Changing a nanobody against a VOC family protein

The target is a VOC family protein from Actinomycetes: MLCRDEGEIDAYWANLSHVPDSEQCGWCKDRFGISWQIIPENMADLTRRPEQIGVMMGQKKIVIEELENA

The starting nanobody binder, numbered sequentially along its chain: QVQLVESGGGVVQTGDSLMLSCTVSGHTFSNAYEGWFRQTPRKQREFVAAINVGDGTTIYGNSVKGRFTVSRDNAKNMVYLRMNSLKPEDTAVYFCAVVAFIYDPYYGFYIPPYWGQGTQVTVSS

The two are predicted to dock like this:
């Protein structure tokens, strides 16, 4: 799931994430057991540096601002 | 397909060192991080450490930086976590994990994290 902004991320996350323990690195699992990754369109730019990847590893839902400020 | 088997957990004393091992099989990703997460009964899964299988770049969680070292033996497909200066707060189930970045020229995507069954580490005061 490629999203334009955090608002779209939030909307998809609210609709799809059903299993809190499966949430990591933008991944969630729906009520049918299907895994989804919900990420911004520019995720590659937000994960260029190891510092940014380290921030992502601590995230469940992607928070774009945290990756930008890493 | 991806299989992760952890070993090396146990009961140790505050200040001790311990090394965890993970056999990683069933993938050939050139841009993936292999590493470790941990979970306590109170329960937030916390990132511990990871190493990039392609270039060896290491990443550490803030709570373990300076005390823990992640490394990989490419010939054996093994990932290690050396834990020094252990504290009671390090008590947790440690999970080996693979987080892959498979680049698709149209979309770019990441494969879901793969997890092992976990190994218990208990640090006594």

Nothing here is measured; every structure and outcome is a prediction.

Trial 1. Would swapping the starting design for the Y33G/I59T variant improve our hit against the target?

Result: No, a large predicted setback. Binder Y33 in CDR1 originally rests against target I53 and M57, and binder I59 in CDR2 also meets I53. The variant has no reliably modelled placement. Both changes remove nonpolar bulk from a hydrophobic helical patch, a likely cause, though their effects cannot be separated.

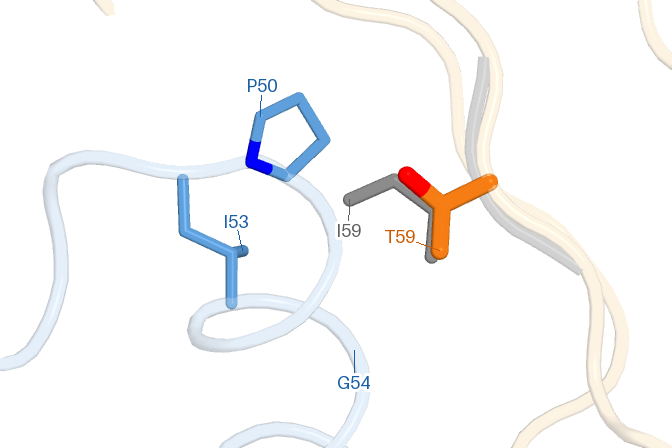
I59T overlaid on the earlier pose near target P50, I53 and G54, with the old side chain gray, the new one orange and target residues blue. Dashes in these pictures mark polar contacts in a single prediction; the description keeps to bonds found in a majority of the models.

Trial 2. How would you characterise the impact of F101V/P113L on the bound state?

Result: The modelled bound state is stabilised. In CDR3, binder F101 lies against target I53 and M56, whereas valine only grazes T47 and I53. Binder position 113 trades proline's contact with target W27 for leucine's with Q24, and binder I111 gains target M43. These new contacts may outweigh the lost ring, but neither change is tested alone. Both enter the current lead.

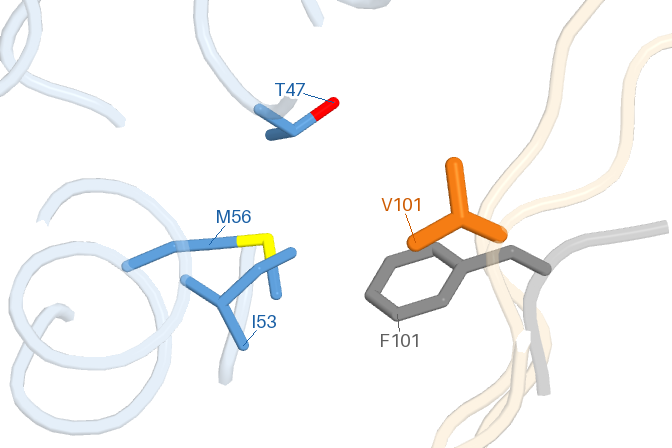
F101V beside target T47, I53 and M56.

Trial 3. Does Y33F/A50L impair binding of this binder to the target?

Result: Yes, predicted binding is impaired. Binder position 33 keeps its contact with target I53. In CDR2, binder A50 sits snugly against target M57, yet the larger leucine only brushes I53 and M57. Leucine may fit this space poorly, and a new contact between binder F47 and target G54 does not rescue the pair.

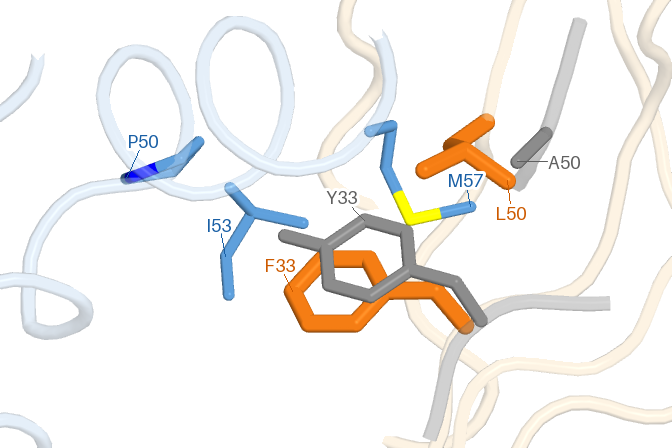
Y33F/A50L beside target P50, I53 and M57.

Trial 4. Would replacing the current lead with its I59S variant improve our hit?

Result: No, a large predicted setback. Binder I59 covers target I53 and G54, and with serine the complex cannot be modelled with confidence. This single change suggests that a small polar side chain is a poor substitute for isoleucine's hydrocarbon against this helix.

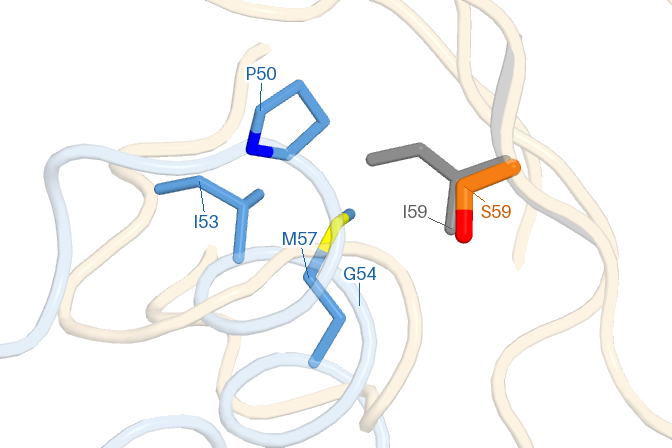
I59S overlaid on the earlier pose near target P50, I53, G54 and M57.

Trial 5. What is the impact of V99G/F109W on the bound state?

Result: The bound state is predicted to be greatly destabilised. In the current lead's CDR3, V99 touches target M57, and F109 lies across target I39, M43 and A44. The variant finds no dependable binding position. Glycine removes a side chain and may loosen the loop, while tryptophan may crowd its site; either could be responsible.

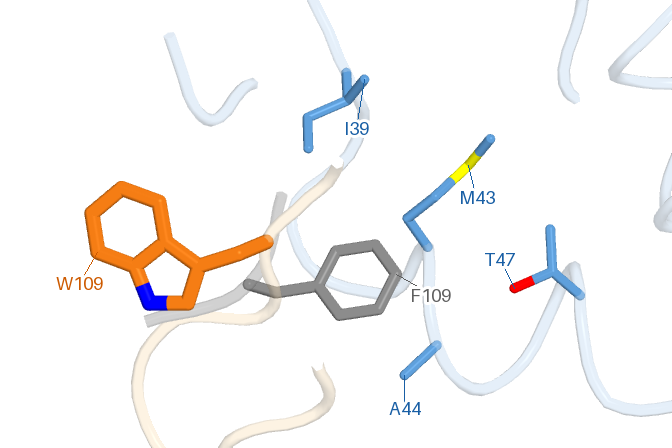
F109W with target I39, M43, A44 and T47.

Trial 6. Does N31D/V101F impair binding to the target?

Result: No, it greatly improves predicted binding. The restored phenylalanine at binder position 101 settles against target I53 and M56, where valine made only glancing contacts. Binder L113 gains target W27, although binder F109 loses I39. Binder position 31, in CDR1, has no lasting target contact before or after. The ring filling a hydrophobic site is thus the likelier explanation, though N31D could contribute. Both changes are carried forward.

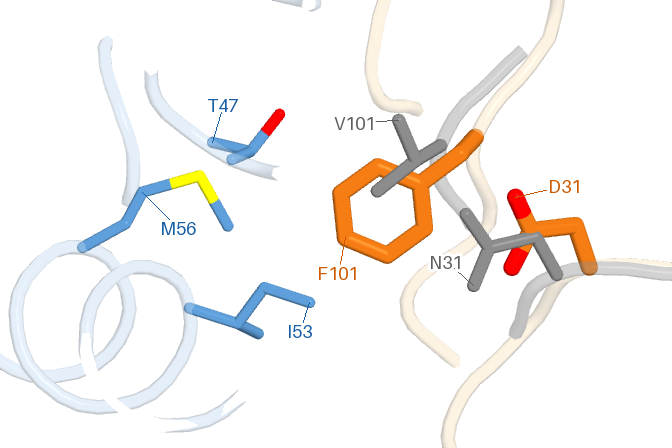
N31D/V101F, shown with target T47, I53 and M56.

Trial 7. Would swapping the current lead for the Y110F/L113Y variant improve our hit?

Result: No, a large predicted setback. Binder position 110 in CDR3 only skims target W27, Q37 and I39 with either ring. Binder L113 nestles against target Q24, C25 and W27; tyrosine loses C25, and binder framework residue W115 loses Q24. A long, flat ring may suit this site less than leucine, but the missing hydroxyl at 110 could also matter.

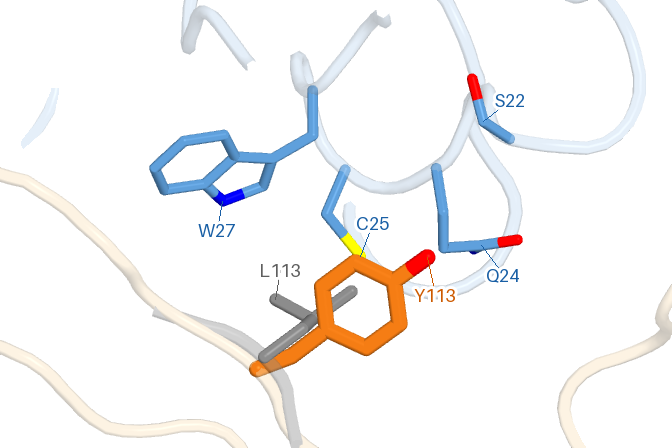
L113Y beside target S22, Q24, C25 and W27.

Trial 8. How would you characterise the impact of Y33M on the bound state?

Result: The modelled bound state is essentially unaltered. Methionine keeps binder Y33's contact with target M57 but gives up I53, while binder I59 gains target M57. A flexible nonpolar chain apparently does about as well as the ring. The current lead retains tyrosine.

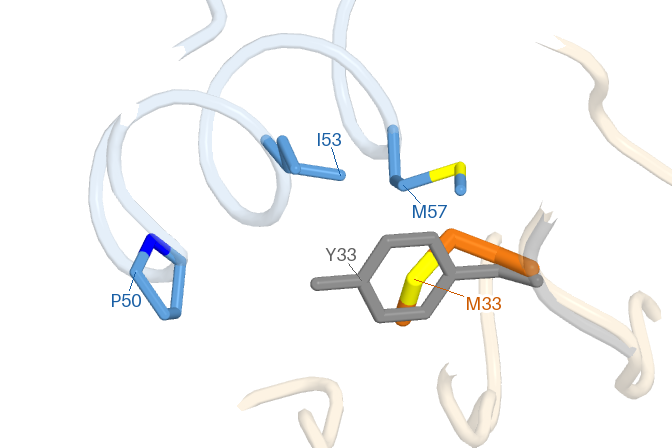
Y33M beside target P50, I53 and M57.

Trial 9. Does I59G impair binding of this binder to the target?

Result: Yes, predicted binding is impaired. Binder I59 rests on target P50 and I53, whereas glycine scarcely reaches P50 and E51, and the binder shifts. Its Y33 now meets target R49 and P50 and hydrogen-bonds to the backbone of R48. Binder Y33 and F47 both lose target M57, and binder F37 loses Q24. Isoleucine therefore seems to hold the wider interface in place, though the contacts do not explain why glycine costs less than serine.

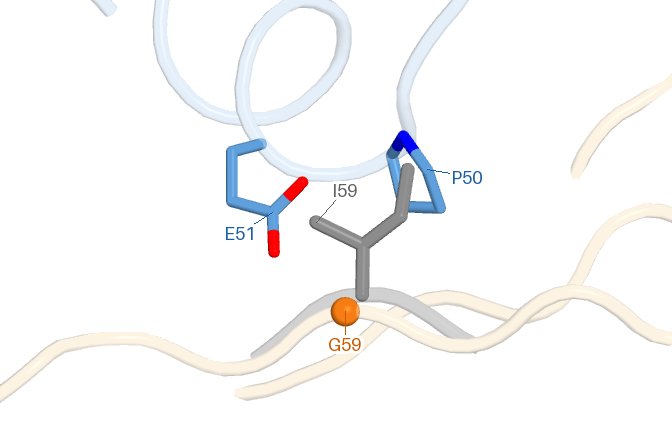
I59G near target P50 and E51, with the old binder overlaid on the new pose.

Trial 10. Would exchanging the current lead for its Y110W variant improve our hit?

Result: Yes, a predicted improvement. Binder Y110 has only faint contact with target W27, Q37 and I39, while tryptophan sits firmly against W27, a strand residue. Binder F101 also gains target T47. The broader indole ring probably buries more of the target's own aromatic surface. Y110W joins the current lead.

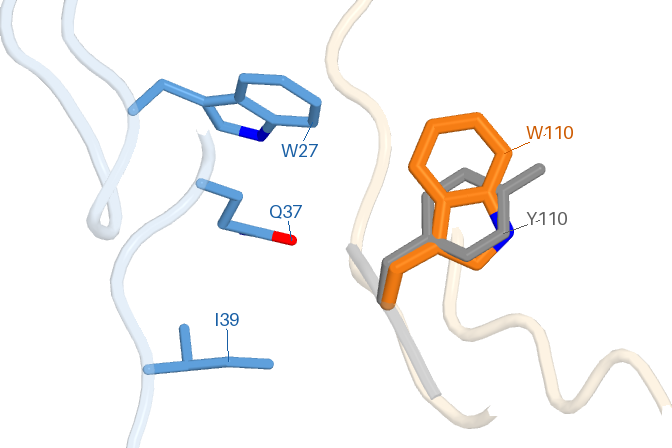
Y110W beside target W27, Q37 and I39.

Trial 11. What is the impact of Y33P on the bound state?

Result: The bound state is predicted to be greatly destabilised. Binder Y33 spans target I53 and M57, and the proline variant yields no trustworthy complex. Since methionine is tolerated, losing aromaticity is unlikely to be the whole cause. Proline has little reach, lacks a backbone NH and may distort the end of CDR1.

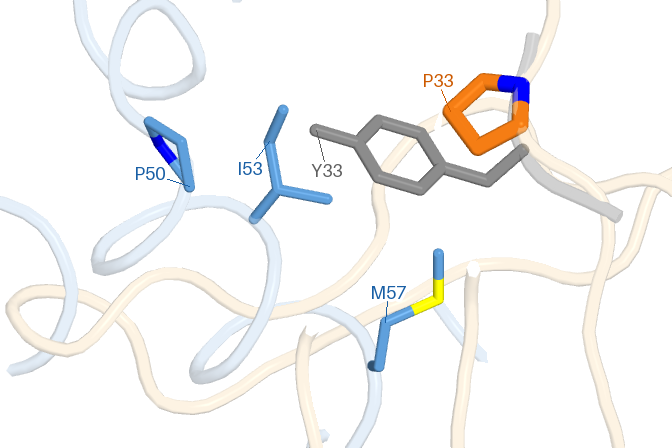
Y33P overlaid on the earlier pose near target P50, I53 and M57.

Trial 12. Does P112R/L113P impair binding to the target?

Result: Yes, predicted binding is severely impaired. Binder position 112 in CDR3 just grazes target W27 as either proline or arginine. Returning binder position 113 to proline keeps W27 but gives up target Q24 and C25, and binder F101 loses T47. This fits a preference for leucine at 113, although removing the rigid P112 may also unsettle the loop.

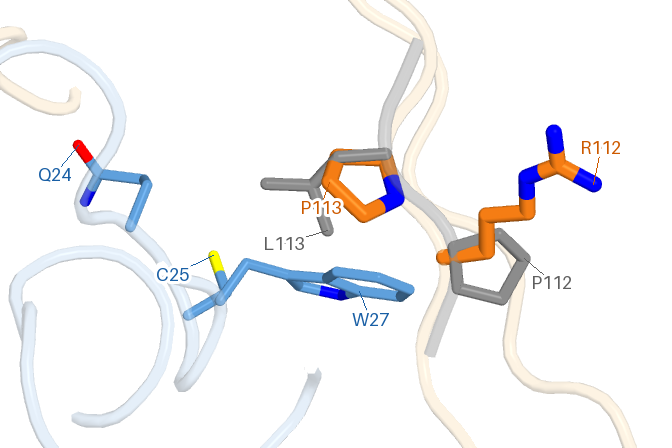
P112R/L113P beside target Q24, C25 and W27.

Trial 13. Would swapping the current lead for the V99T/F109W variant improve our hit?

Result: No, a large predicted setback. Threonine keeps binder V99's contact with target M57 but brings a hydroxyl to a nonpolar neighbour. Tryptophan keeps binder F109's contact with target A44 but loses M43. Binder I59 also loses target P50, and a backbone hydrogen bond between binder R45 and target K60 disappears. F109W again accompanies a heavy loss, but always alongside a change at 99, so its share remains uncertain.

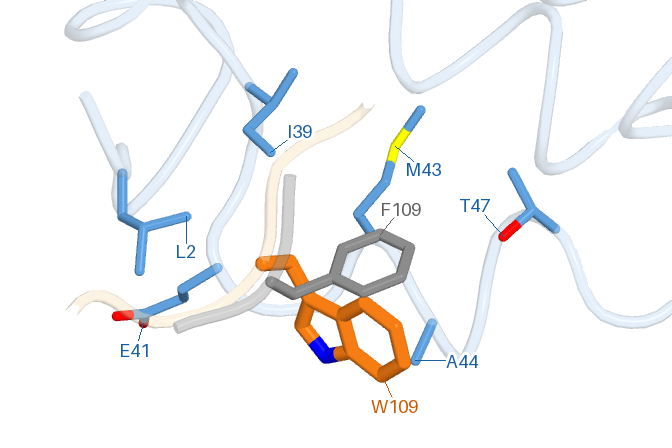
F109W with target L2, I39, E41, M43, A44 and T47.

Trial 14. How would you characterise the impact of Y33F on the bound state?

Result: The modelled bound state is about the same. Like tyrosine, phenylalanine at binder position 33 contacts target I53 and M57, so the hydroxyl appears dispensable. This points to A50L as the likelier cause of the loss in trial 3, although that pair was tried on an earlier lead. Tyrosine stays.

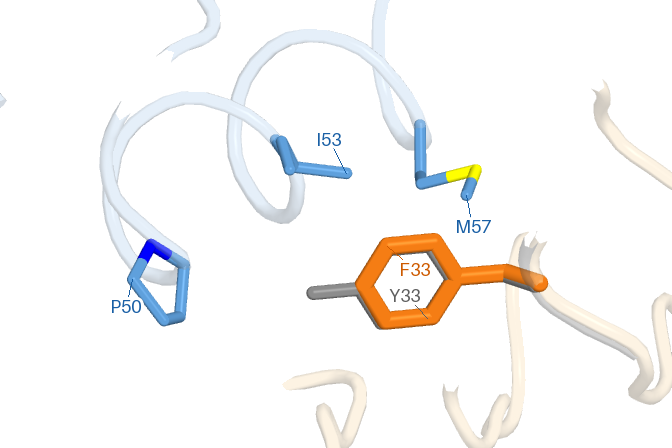
Y33F beside target P50, I53 and M57.

Trial 15. Does T57M impair binding of this binder to the target?

Result: No; predicted binding is left intact, with no clear gain. Binder position 57 in CDR2 touches target P50 as either threonine or methionine. The longer chain finds no further partner, which may explain the even outcome. The current lead keeps threonine.

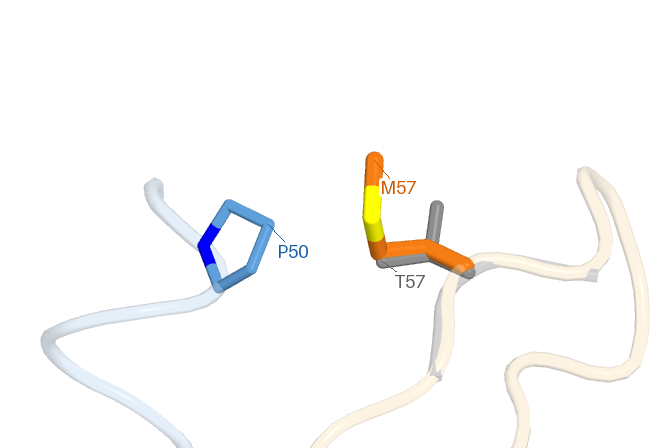
T57M beside target P50.

Trial 16. Would replacing the current lead with its I59Y/L113N variant improve our hit?

Result: No, a large predicted setback. Binder I59 covers target P50, I53 and G54, and binder L113 covers Q24, C25 and W27. With both replaced, the binder's placement becomes uncertain. Tyrosine may be too bulky for the first site and asparagine too polar for the second, but the pair cannot show which matters more.

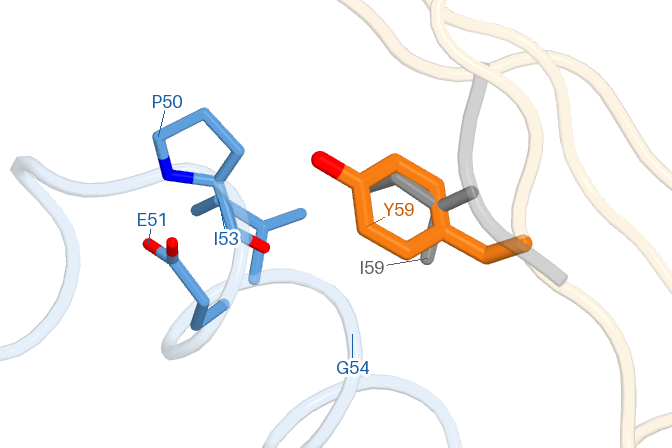
I59Y with target P50, E51, I53 and G54.

The best design overall comes from trial 10. It carries N31D/Y110W/P113L, with F101 back as it began, and is predicted to bind far better than the starting nanobody.

Its sequence is: QVQLVESGGGVVQTGDSLMLSCTVSGHTFSDAYEGWFRQTPRKQREFVAAINVGDGTTIYGNSVKGRFTVSRDNAKNMVYLRMNSLKPEDTAVYFCAVVAFIYDPYYGFWIPLYWGQGTQVTVSS

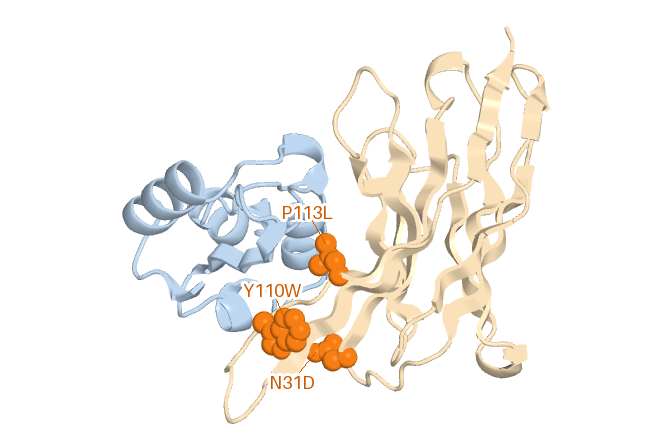
The whole final complex, with the target pale blue, the binder pale orange and side chains that differ from the start as orange spheres.

Against this target, the predictions favor close nonpolar contact in two areas. On the helical patch running from target P50 to M57, they favor isoleucine at binder position 59, phenylalanine at 101 and a sizeable hydrophobic side chain at 33, where tyrosine, phenylalanine and methionine perform similarly. Binder F47 and V99 add cover for target M57, while binder position 57 accepts threonine or methionine.

Around target Q24, C25 and W27, they favor tryptophan at binder position 110 and, less directly, leucine at 113. Binder I111 supplies backbone hydrogen bonds with target W27 and Q37, framework R45 hydrogen-bonds with Q24 and K60, and binder F109 covers nearby target M43 and A44.

The clearest things to avoid are serine or glycine at binder position 59 and proline at 33. Leucine at 50, glycine or threonine at 99, tryptophan at 109, and replacements for P112 or L113 also look unfavorable, though that evidence comes only from paired changes.